# Antibody variants against a DUF2188 domain-containing protein

The target is a DUF2188 domain-containing protein from Gammaproteobacteria.

Target sequence: MSPASTSPSLTPGEARTECVGYLALIWVGTRLPLKVLTSAAGHYIGTIDNEGPVSRESIEYFPSDEAATHALATGAWTQRLHP

Starting Fv, with heavy chain (HC) and light chain (LC) each numbered sequentially: VH: QVQLPESGPRLVKPSETLSLTCSVSGESGLSNRYKYTWIRQHPGKGLEWIGNIARTGITEYSPSLKTRLTISIDTSKNQFYLRLNSATAADTAVYYCARSYAFKPVDDRNYPDFDVWGQGTTVTVSS VL: DIVMTQSPLSLPVTPGEPASISCRSSQSLLNDDGNEALDWYLQKPGQSPQLLIYLASNRASGVPDRFSGSGSGTYFTLKISRVEAEDVGVYYCMQGLQLPHTFGQGTKVEIK

This is the structural model for those sequences.
Amino acid sequence: MSPASTSPSLTPGEARTECVGYLALIWVGTRLPLKVLTSAAGHYIGTIDNEGPVSRESIEYFPSDEAATHALATGAWTQRLHP
Amino acid sequence: QVQLPESGPRLVKPSETLSLTCSVSGESGLSNRYKYTWIRQHPGKGLEWIGNIARTGITEYSPSLKTRLTISIDTSKNQFYLRLNSATAADTAVYYCARSYAFKPVDDRNYPDFDVWGQGTTVTVSS
Amino acid sequence: DIVMTQSPLSLPVTPGEPASISCRSSQSLLNDDGNEALDWYLQKPGQSPQLLIYLASNRASGVPDRFSGSGSGTYFTLKISRVEAEDVGVYYCMQGLQLPHTFGQGTKVEIK
């Protein structure tokens, strides 16, 4: 969170409200929608562009696409704060 | 396959601006997958991280250099740049560009930090 | 800034014998993913640094298995089980936990 002044970037909470990847925005400057993505470790909430996956935004890995989709829809996931 | 050659003047006078270019060639050039980094190595001493830049222009600077430092990028040329104002003899070093993944992949064991470095270019700050 | 301290700074070796280099950090390097954010680099004479070990214990692609890394928290070790002539150069540890990334002073490995 930016100290002492209004940041030109979003806070984690604002990014969640707008359904965009917080880490993708603050670390690489790209505004991308949150999506359910799949990896060998499981399903996660992250961002993707035309070159493939960009960021993992959730701490959690979910056991199914349905579980991750539900978590994204309800907000039942934890935002990673560091890349 | 990817290469990061550094270029620029090898001699800089004190108080002038040190300016270097890193050209990114191979694999589609600049990518949002990576952060592009300057690192320097002082004579007979160790390595010092200077700062990085994302393809979109977001930068992070070493606090010790921040007031004199500008890192910029030109995506149309696949180049990123170092400008260090008010050069002193302490800025004499070999300068490297390097890249790292902007985000570690979900399986971190397969994607290390600074796995690609340029060949390095020596800059001497002297009268 | 996280201070990285290497020991020894100079390490003369005999080919075929083991070698060990230690690195201490001024604070824990454990990251949010449960990995130790500690890398090892080798700079051979006249070359750019090259990655040997990342996240404390993972060998980079193409690195021989005689190189191994271990450690946690604030203390880390790079071991070479049987030193070869091509292993000479300066070894650096680096913390990747936070910016600015910081390096140890280097350990110069050379043949006796």
């Amino acid at each position: 969170m930016s100290p002492a002044s209004t940041s030109p970037s979003l806070t984690p909470g604002e990014a969640r409200t707008e359904c965009v990847g917080y880490l993708a925005l603050i670390w690489v400057g790209t505004r991308l929608p949150l999506k359910v993505l799949t990896s060998a470790a499981g399903h996660y909430i992250g961002t993707i562009d035309n070159e493939g996956p960009v960021s993992r935004e959730s701490i959690e890995y979910f056991p199914s696409d349905e579980a991750a989709t539900h978590a994204l829809a309800t907000g039942a996931w934890t935002q990673r704060l560091h890349p | 396959q990817v290469q990061l050659p550094e270029s620029g003047p090898r001699l800089v006078k004190p108080s002038e601006t040190l300016s270097l270019t890193c050209s990114v060639s191979g694999e589609s050039g600049l990518s949002n997958r990576y952060k592009y980094t300057w690192i320097r190595q002082h004579p007979g001493k160790g390595l010092e991280w200077i700062g990085n830049i994302a393809r979109t222009g977001i930068t992070e600077y070493s606090p010790s250099l921040k007031t004199r430092l500008t890192i910029s990028i030109d995506t149309s040329k696949n180049q990123f740049y170092l400008r260090l104002n008010s050069a002193t003899a302490a800025d004499t070093a070999v300068y490297y560009c390097a890249r790292s993944y902007a985000f570690k992949p979900v399986d971190d064991r397969n994607y290390p930090d600074f796995d690609v470095w340029g060949q390095g270019t020596t800059v001497t700050v002297s009268s | 800034d996280i201070v990285m301290t290497q020991s020894p700074l100079s390490l003369p070796v005999t080919p075929g014998e083991p070698a060990s280099i230690s690195c201490r950090s001024s604070q824990s390097l454990l990251n949010d993913d449960g990995n130790e954010a500690l890398d090892w680099y080798l700079q051979k004479p006249g070359q750019s640094p090259q990655l040997l070990i990342y996240l404390a214990s993972n060998r980079a692609s193409g690195v021989p298995d005689r190189f191994s890394g271990s450690g946690s928290g604030t203390y880390f070790t790079l071991k070479i089980s049987r030193v070869e002539a091509e292993d000479v150069g300066v070894y650096y540890c680096m913390q990747g936990l936070q910016l600015p990334h910081t390096f140890g002073q280097g350990t110069k490995v050379e043949i006796k």

All structures and binding outcomes here are computer predictions, not measurements.

## 1. HC T56I / LC L99D

HC T56, in CDR-H2, hydrogen-bonds to the backbone of target V28 and touches V28 and G29. LC L99, in CDR-L3, lies against target W27.

Predicted affinity falls. The variant cannot be placed reliably on the target, so its contacts are unknown. Losing the threonine hydroxyl or putting a charge beside the tryptophan could each be responsible.

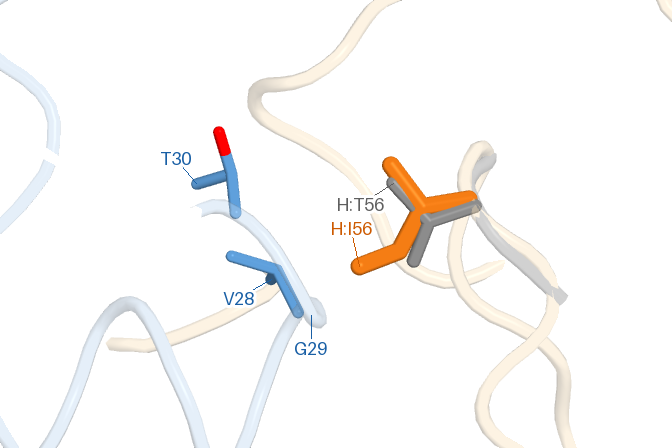
HC T56I near target V28, G29 and T30, with the old side chain gray, the new one orange and target residues blue. Here and below, any dashes link polar atoms that lie close in one sampled model; the description keeps to bonds found in a majority of the models.

## 2. HC D107G/N110Q

Neither of these CDR-H3 residues holds a steady contact with the target.

The pair is expected to help, and becomes the best design so far. The backbone of HC G107 hydrogen-bonds to target R56 and Y61, while HC Q110 stays free. HC V106 moves from target S39 and Y61 to P53 and V54, and HC D108 reaches the backbone of target A41. Glycine may let the loop settle closer, though its effect is not isolated.

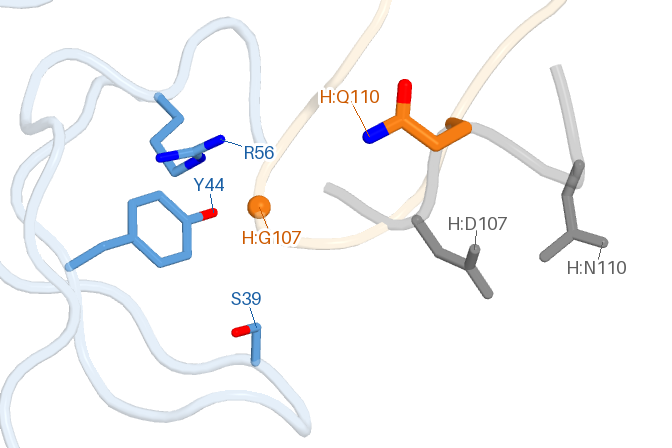
HC D107G/N110Q with target S39, Y44 and R56.

## 3. HC I58R/A102V

HC I58, in CDR-H2, only grazes target P8 and I26 through G29. HC A102, in CDR-H3, makes a backbone hydrogen bond to target W27.

Predicted affinity holds level, and the pair is not kept. The binder shifts, bringing HC R58 against target I26 and W27, and HC V102 against W27. HC S31 and R33 lose contacts around target E51, which may cancel the gain.

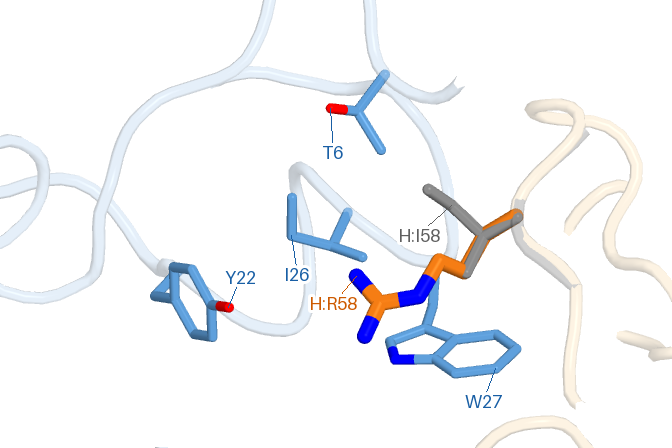
HC I58R with target T6, Y22, I26 and W27.

## 4. HC R33V/F103W

HC R33, in CDR-H1, forms a salt bridge with target D49 and hydrogen-bonds to the backbone of E51 through P53. HC F103, in CDR-H3, sits among target L23, W27, V28, V54, S55 and P83.

Predicted affinity falls sharply. In a shifted pose, HC V33 touches only target E51, and HC W103 lies along target V54 through R56, away from the helix. Valine cannot replace the polar bonds, and tryptophan may be too large for the phenylalanine's site.

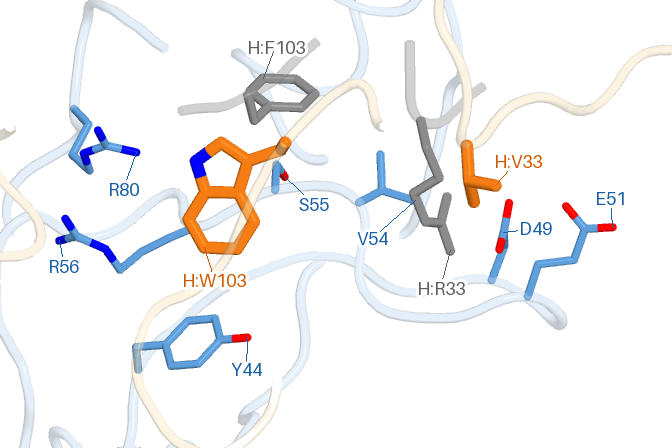
HC R33V/F103W with target D49, E51 and V54 through R56.

## 5. HC S31T/R33T

HC S31 hydrogen-bonds to target E51, beside the bonds that HC R33 makes to the same acidic loop.

These substitutions are expected to hurt badly. HC T31 touches target E51 without the hydrogen bond, and HC T33 has no lasting contact. The binder moves, and HC G107 loses its bond to target R56. At this stage the pose seems to depend on CDR-H1 gripping the loop.

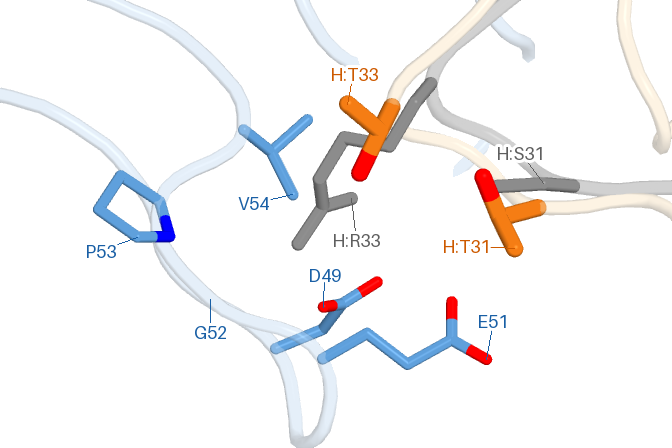
HC S31T/R33T with target D49 and E51 through V54.

## 6. HC I58V/A102I

HC I58 still only brushes the target, and HC A102 meets target W27 through its backbone.

Predicted affinity rises, making this the best design so far. HC V58 rests against target I26 and W27, and HC I102 against W27 and P83. As the pose shifts, HC A54 reaches target W27 and HC T56 bonds to the backbone of target I26, while CDR-H1 gives up some contacts around E51. Variant 3 moves similarly without benefit, suggesting that this pair of aliphatic side chains fits the hydrophobic patch better.

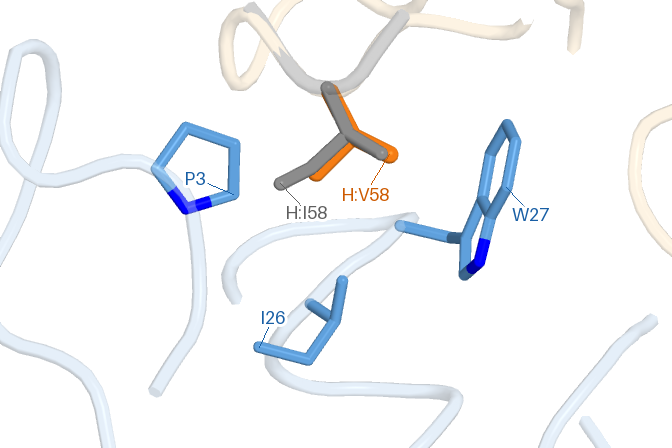
HC I58V with target P3, I26 and W27.

## 7. HC T56S/V58L

HC T56 now hydrogen-bonds to the backbone of target I26 and touches I26 and V28. HC V58 contacts target I26 and W27.

The changes are expected to hurt. HC S56 bonds to the backbone of target I26 and W27 and touches W27 and V28, while HC L58 keeps the valine's partners. The contacts offer no clear explanation, though both substitutions remove a β-branched side chain that may steady CDR-H2.

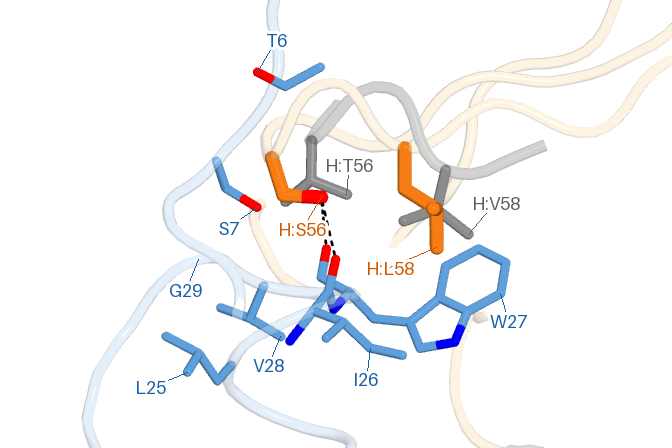
HC T56S/V58L with target L25 through G29.

## 8. HC R33T/V106T

HC R33 forms salt bridges with target D49 and E51. HC V106 lies against target P53 and V54.

Predicted affinity is essentially unchanged, so variant 6 stands. HC T33 loses the salt bridges, HC T106 retains only target V54, and HC F103 adds target A24 and V28. R33T is also part of the costly variant 5. The improved packing around target W27 may now make the arginine dispensable, although the accompanying substitution differs too.

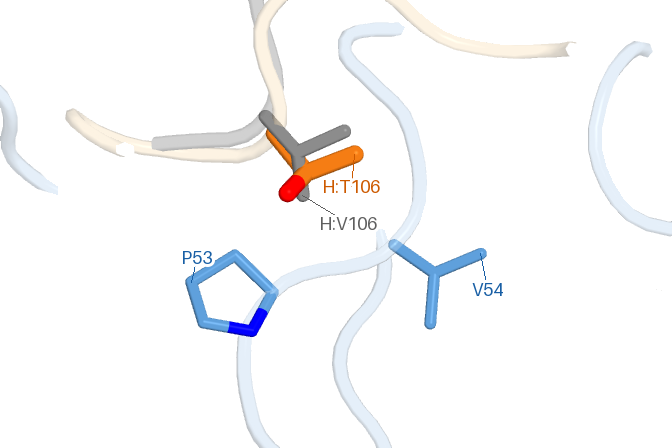
HC V106T with target P53 and V54.

## 9. HC K35F/D108G

HC K35, in CDR-H1, lies against target W27. HC D108 touches target S39 and A40 and hydrogen-bonds to the A40 backbone.

Here predicted affinity falls. HC F35 still meets target W27, but HC G108 makes no steady contact. HC A54 also loses target W27, and HC T56 its packing against I26. The ring may crowd CDR-H2, or the missing aspartate may loosen CDR-H3.

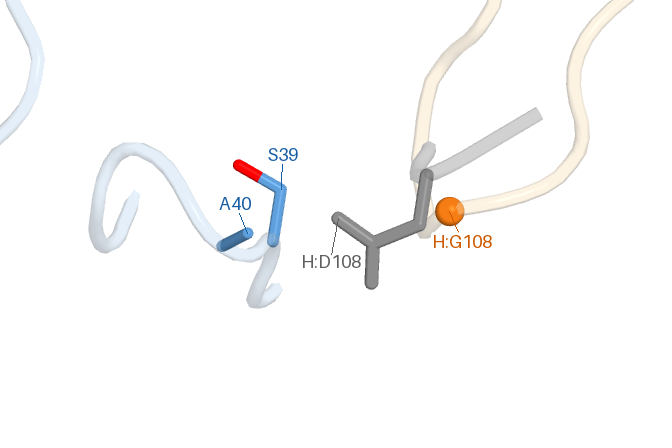
HC D108G with target S39 and A40.

## 10. HC G107S / LC N58K

HC G107 now only skims target S39, Y44 and P53. LC N58, in CDR-L2, has no stable target partner.

The pair is expected to make little difference and is set aside. HC S107 touches target S39, and LC K58 remains free. HC D108 loses target S39 and HC V106 loses P53 and V54, so the loop appears to trade contacts without net gain.

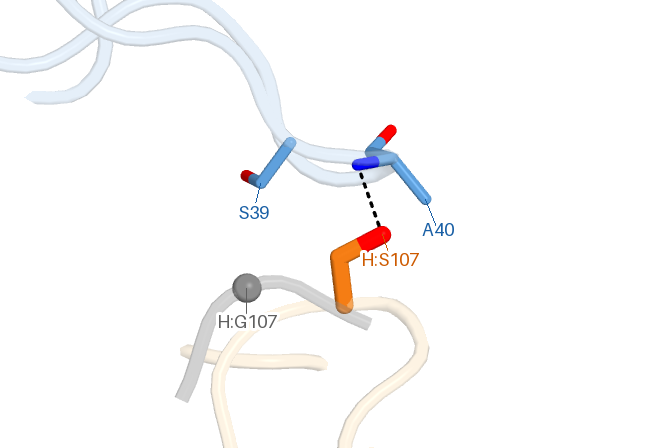
HC G107S with target S39 and A40.

## 11. HC Y101P / LC D33V

HC Y101, in CDR-H3, makes no steady target contact. LC D33, in CDR-L1, forms a salt bridge with target R56 and a hydrogen bond to Y61.

Predicted affinity rises, and this becomes the best design so far. LC V33 leans against target Y61, while HC P101 stays off the target. HC F103 loses target W27 and HC V106 loses V54, so the contacts alone do not explain the gain. Proline may stiffen CDR-H3, or valine may suit the tyrosine ring and cost less to desolvate than aspartate.

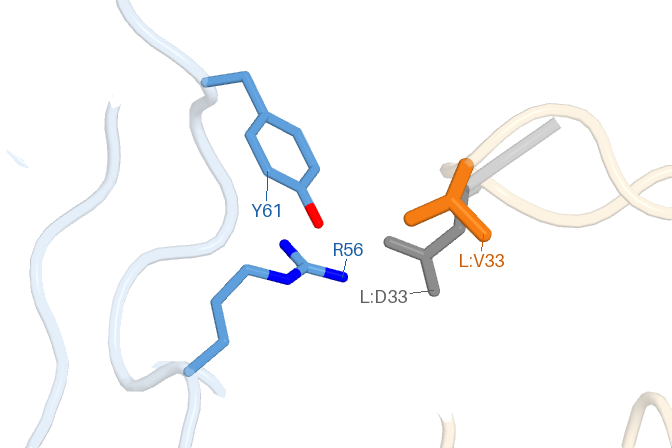
LC D33V with target R56 and Y61.

## 12. HC T56S/F103D

HC T56 holds target I26 and V28. HC F103 nestles among target L23, V54, S55 and P83.

A large fall in predicted affinity follows. HC S56 bonds to the backbone of target I26 and W27. HC D103 forms a salt bridge with target R80 and bonds to the R56 backbone, but keeps only P83 of the ring's partners. The pose shifts, separating HC K35 from target W27 and HC I102 from P83. Polar bonds seem a poor replacement for hydrophobic packing here, though T56S may share the blame.

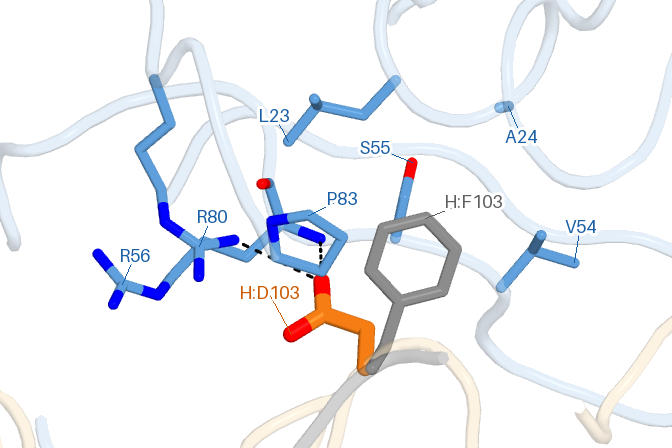
HC F103D with target L23, V54 through R56, R80 and P83.

## 13. HC S28G / LC N31S

HC S28, in CDR-H1, and LC N31, in CDR-L1, both lack steady target contacts.

Predicted affinity barely moves, and variant 11 stands. Neither new residue engages the target, which probably explains the tolerance.

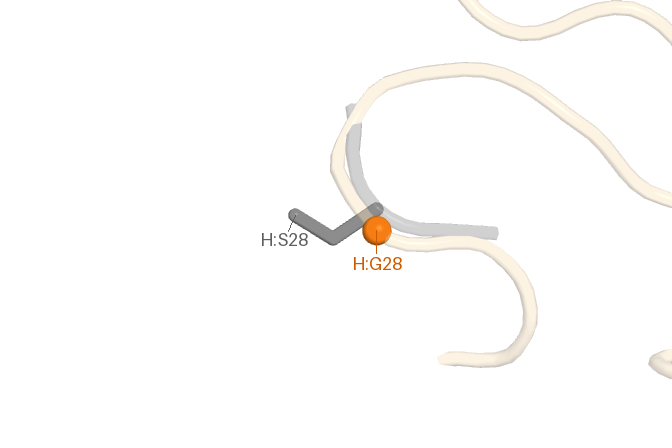
HC S28G, with no target residue near enough to show.

## 14. HC R33Y/F103Y

HC R33 pairs with target D49 and E51, and HC F103 spans target L23, V54, S55 and P83.

The two tyrosines are expected to hurt greatly. HC Y33 hydrogen-bonds to target D49 and touches V28, without salt bridges. HC Y103 bonds to target Y44 and lies along P53 through R56, leaving L23 and P83. HC D108 loses target S39 and A40. The hydroxyl at HC 103 may draw the ring out of its site and disturb the loop.

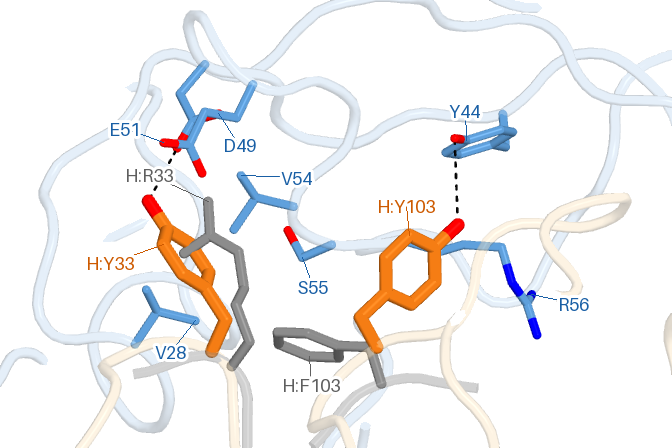
HC R33Y/F103Y with target V28, Y44, D49, E51 and V54 through R56.

## 15. HC N32M/F103Y

HC N32, in CDR-H1, touches target V28. HC F103 occupies its site between target L23, V54, S55 and P83.

Predicted affinity falls. HC M32 keeps target V28, but the pose shifts. HC Y103 again turns to target Y44, and HC D108 again loses S39 and A40. The same rearrangement with HC R33 intact points toward the tyrosine, although it is never tested alone.

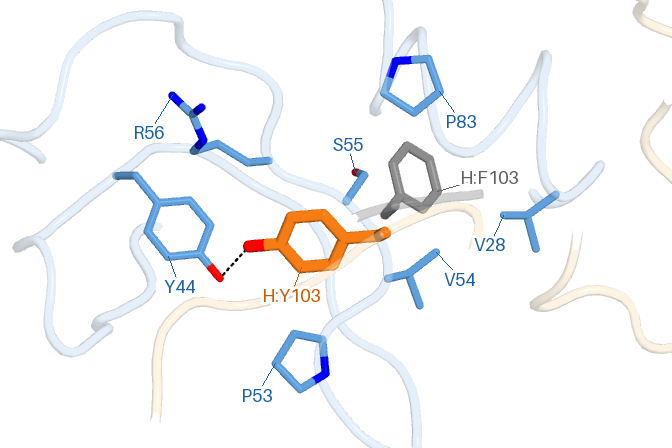
HC F103Y with target Y44, P53 through R56 and P83.

## 16. HC K35Y/I102A

HC K35 contacts target W27, and HC I102 bridges target W27 and P83.

This pair is expected to hurt severely. HC Y35 reaches both target residues, while HC A102 only grazes P83. HC T56 loses its packing against target I26, as it does with the ring at HC 35 in variant 9. An aromatic there apparently cannot stand in for the isoleucine and may itself be disruptive.

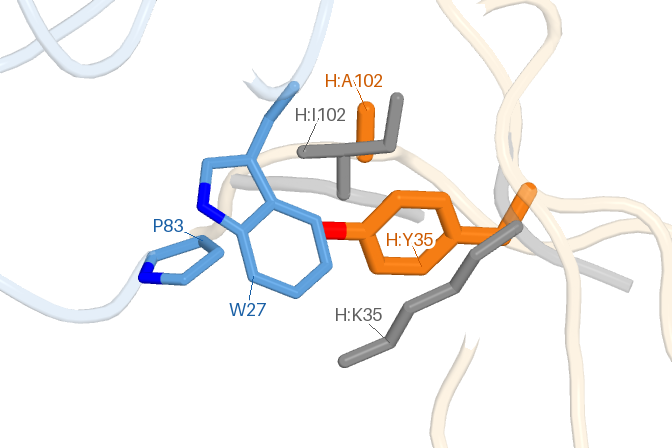
HC K35Y/I102A with target W27 and P83.

## 17. HC T56R/F103Y

HC T56 bonds to the backbone of target I26 and touches I26 and V28. HC F103 contacts target L23, V54, S55 and P83.

Predicted affinity falls steeply. In a shifted pose, HC R56 trades the I26 bond for one to target S7 and touches V28 and G29. HC Y103 once more bonds to target Y44, HC D108 loses its contacts, and HC K35 leaves target W27. Weakening the CDR-H2 and CDR-H3 anchors together may explain the size of the loss.

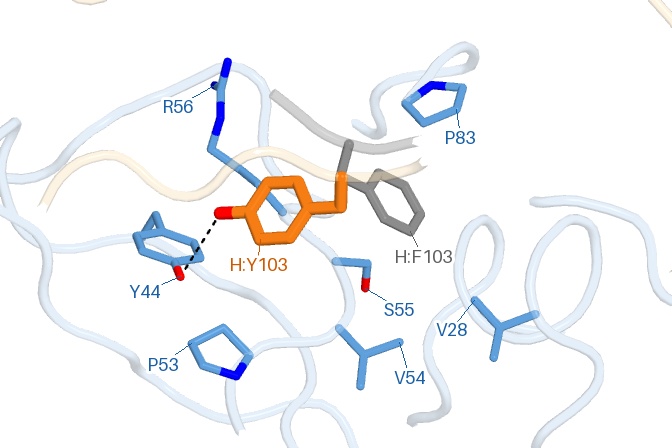
HC F103Y with target V28, Y44, P53 through R56 and P83.

## What the predictions favor

The best design overall is variant 11, carrying HC I58V/Y101P/A102I/D107G/N110Q and LC D33V. Its modelled interface is confident, and its predicted affinity is far above that of the starting Fv.

Final sequence: VH: QVQLPESGPRLVKPSETLSLTCSVSGESGLSNRYKYTWIRQHPGKGLEWIGNIARTGVTEYSPSLKTRLTISIDTSKNQFYLRLNSATAADTAVYYCARSPIFKPVGDRQYPDFDVWGQGTTVTVSS VL: DIVMTQSPLSLPVTPGEPASISCRSSQSLLNDVGNEALDWYLQKPGQSPQLLIYLASNRASGVPDRFSGSGSGTYFTLKISRVEAEDVGVYYCMQGLQLPHTFGQGTKVEIK

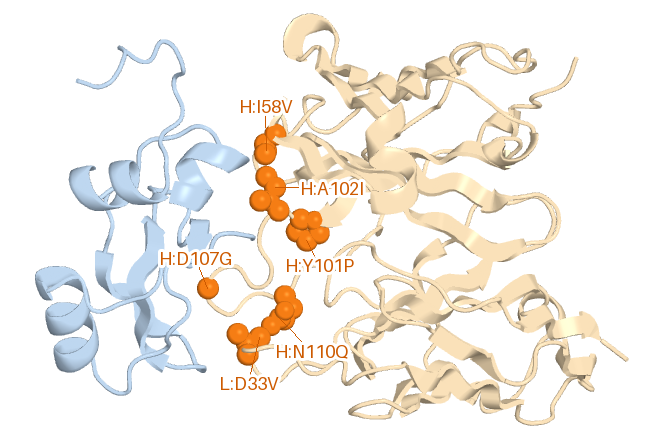
The final complex, with the target pale blue, the binder pale orange and side chains that differ from the start as orange spheres.

Every substitution is tested in a pair, so preferences at single positions are inferences. The predictions favor close packing around target I26, W27 and V28 in the helix. HC K35, A54, V58, E60 and I102 surround W27, with a compact aliphatic residue favored at HC 58 and a larger one at HC 102 that also reaches target P83. HC T56 adds a hydrogen bond to the target backbone. Phenylalanine is favored at HC 103, between target L23, V54, S55 and P83.

Around this core, HC D108 holds target S39 and A40, LC D32 pairs with target R56, and LC V33 covers target Y61. A small residue suits HC 107. HC R33 complements target D49 and E51, but appears less important once the hydrophobic packing improves.

The predictions argue against tryptophan, tyrosine or aspartate at HC 103, aromatic rings at HC 35, isoleucine, serine or arginine at HC 56, and a return to alanine at HC 102. New polar bonds are not expected to repay the loss of fit in the hydrophobic core.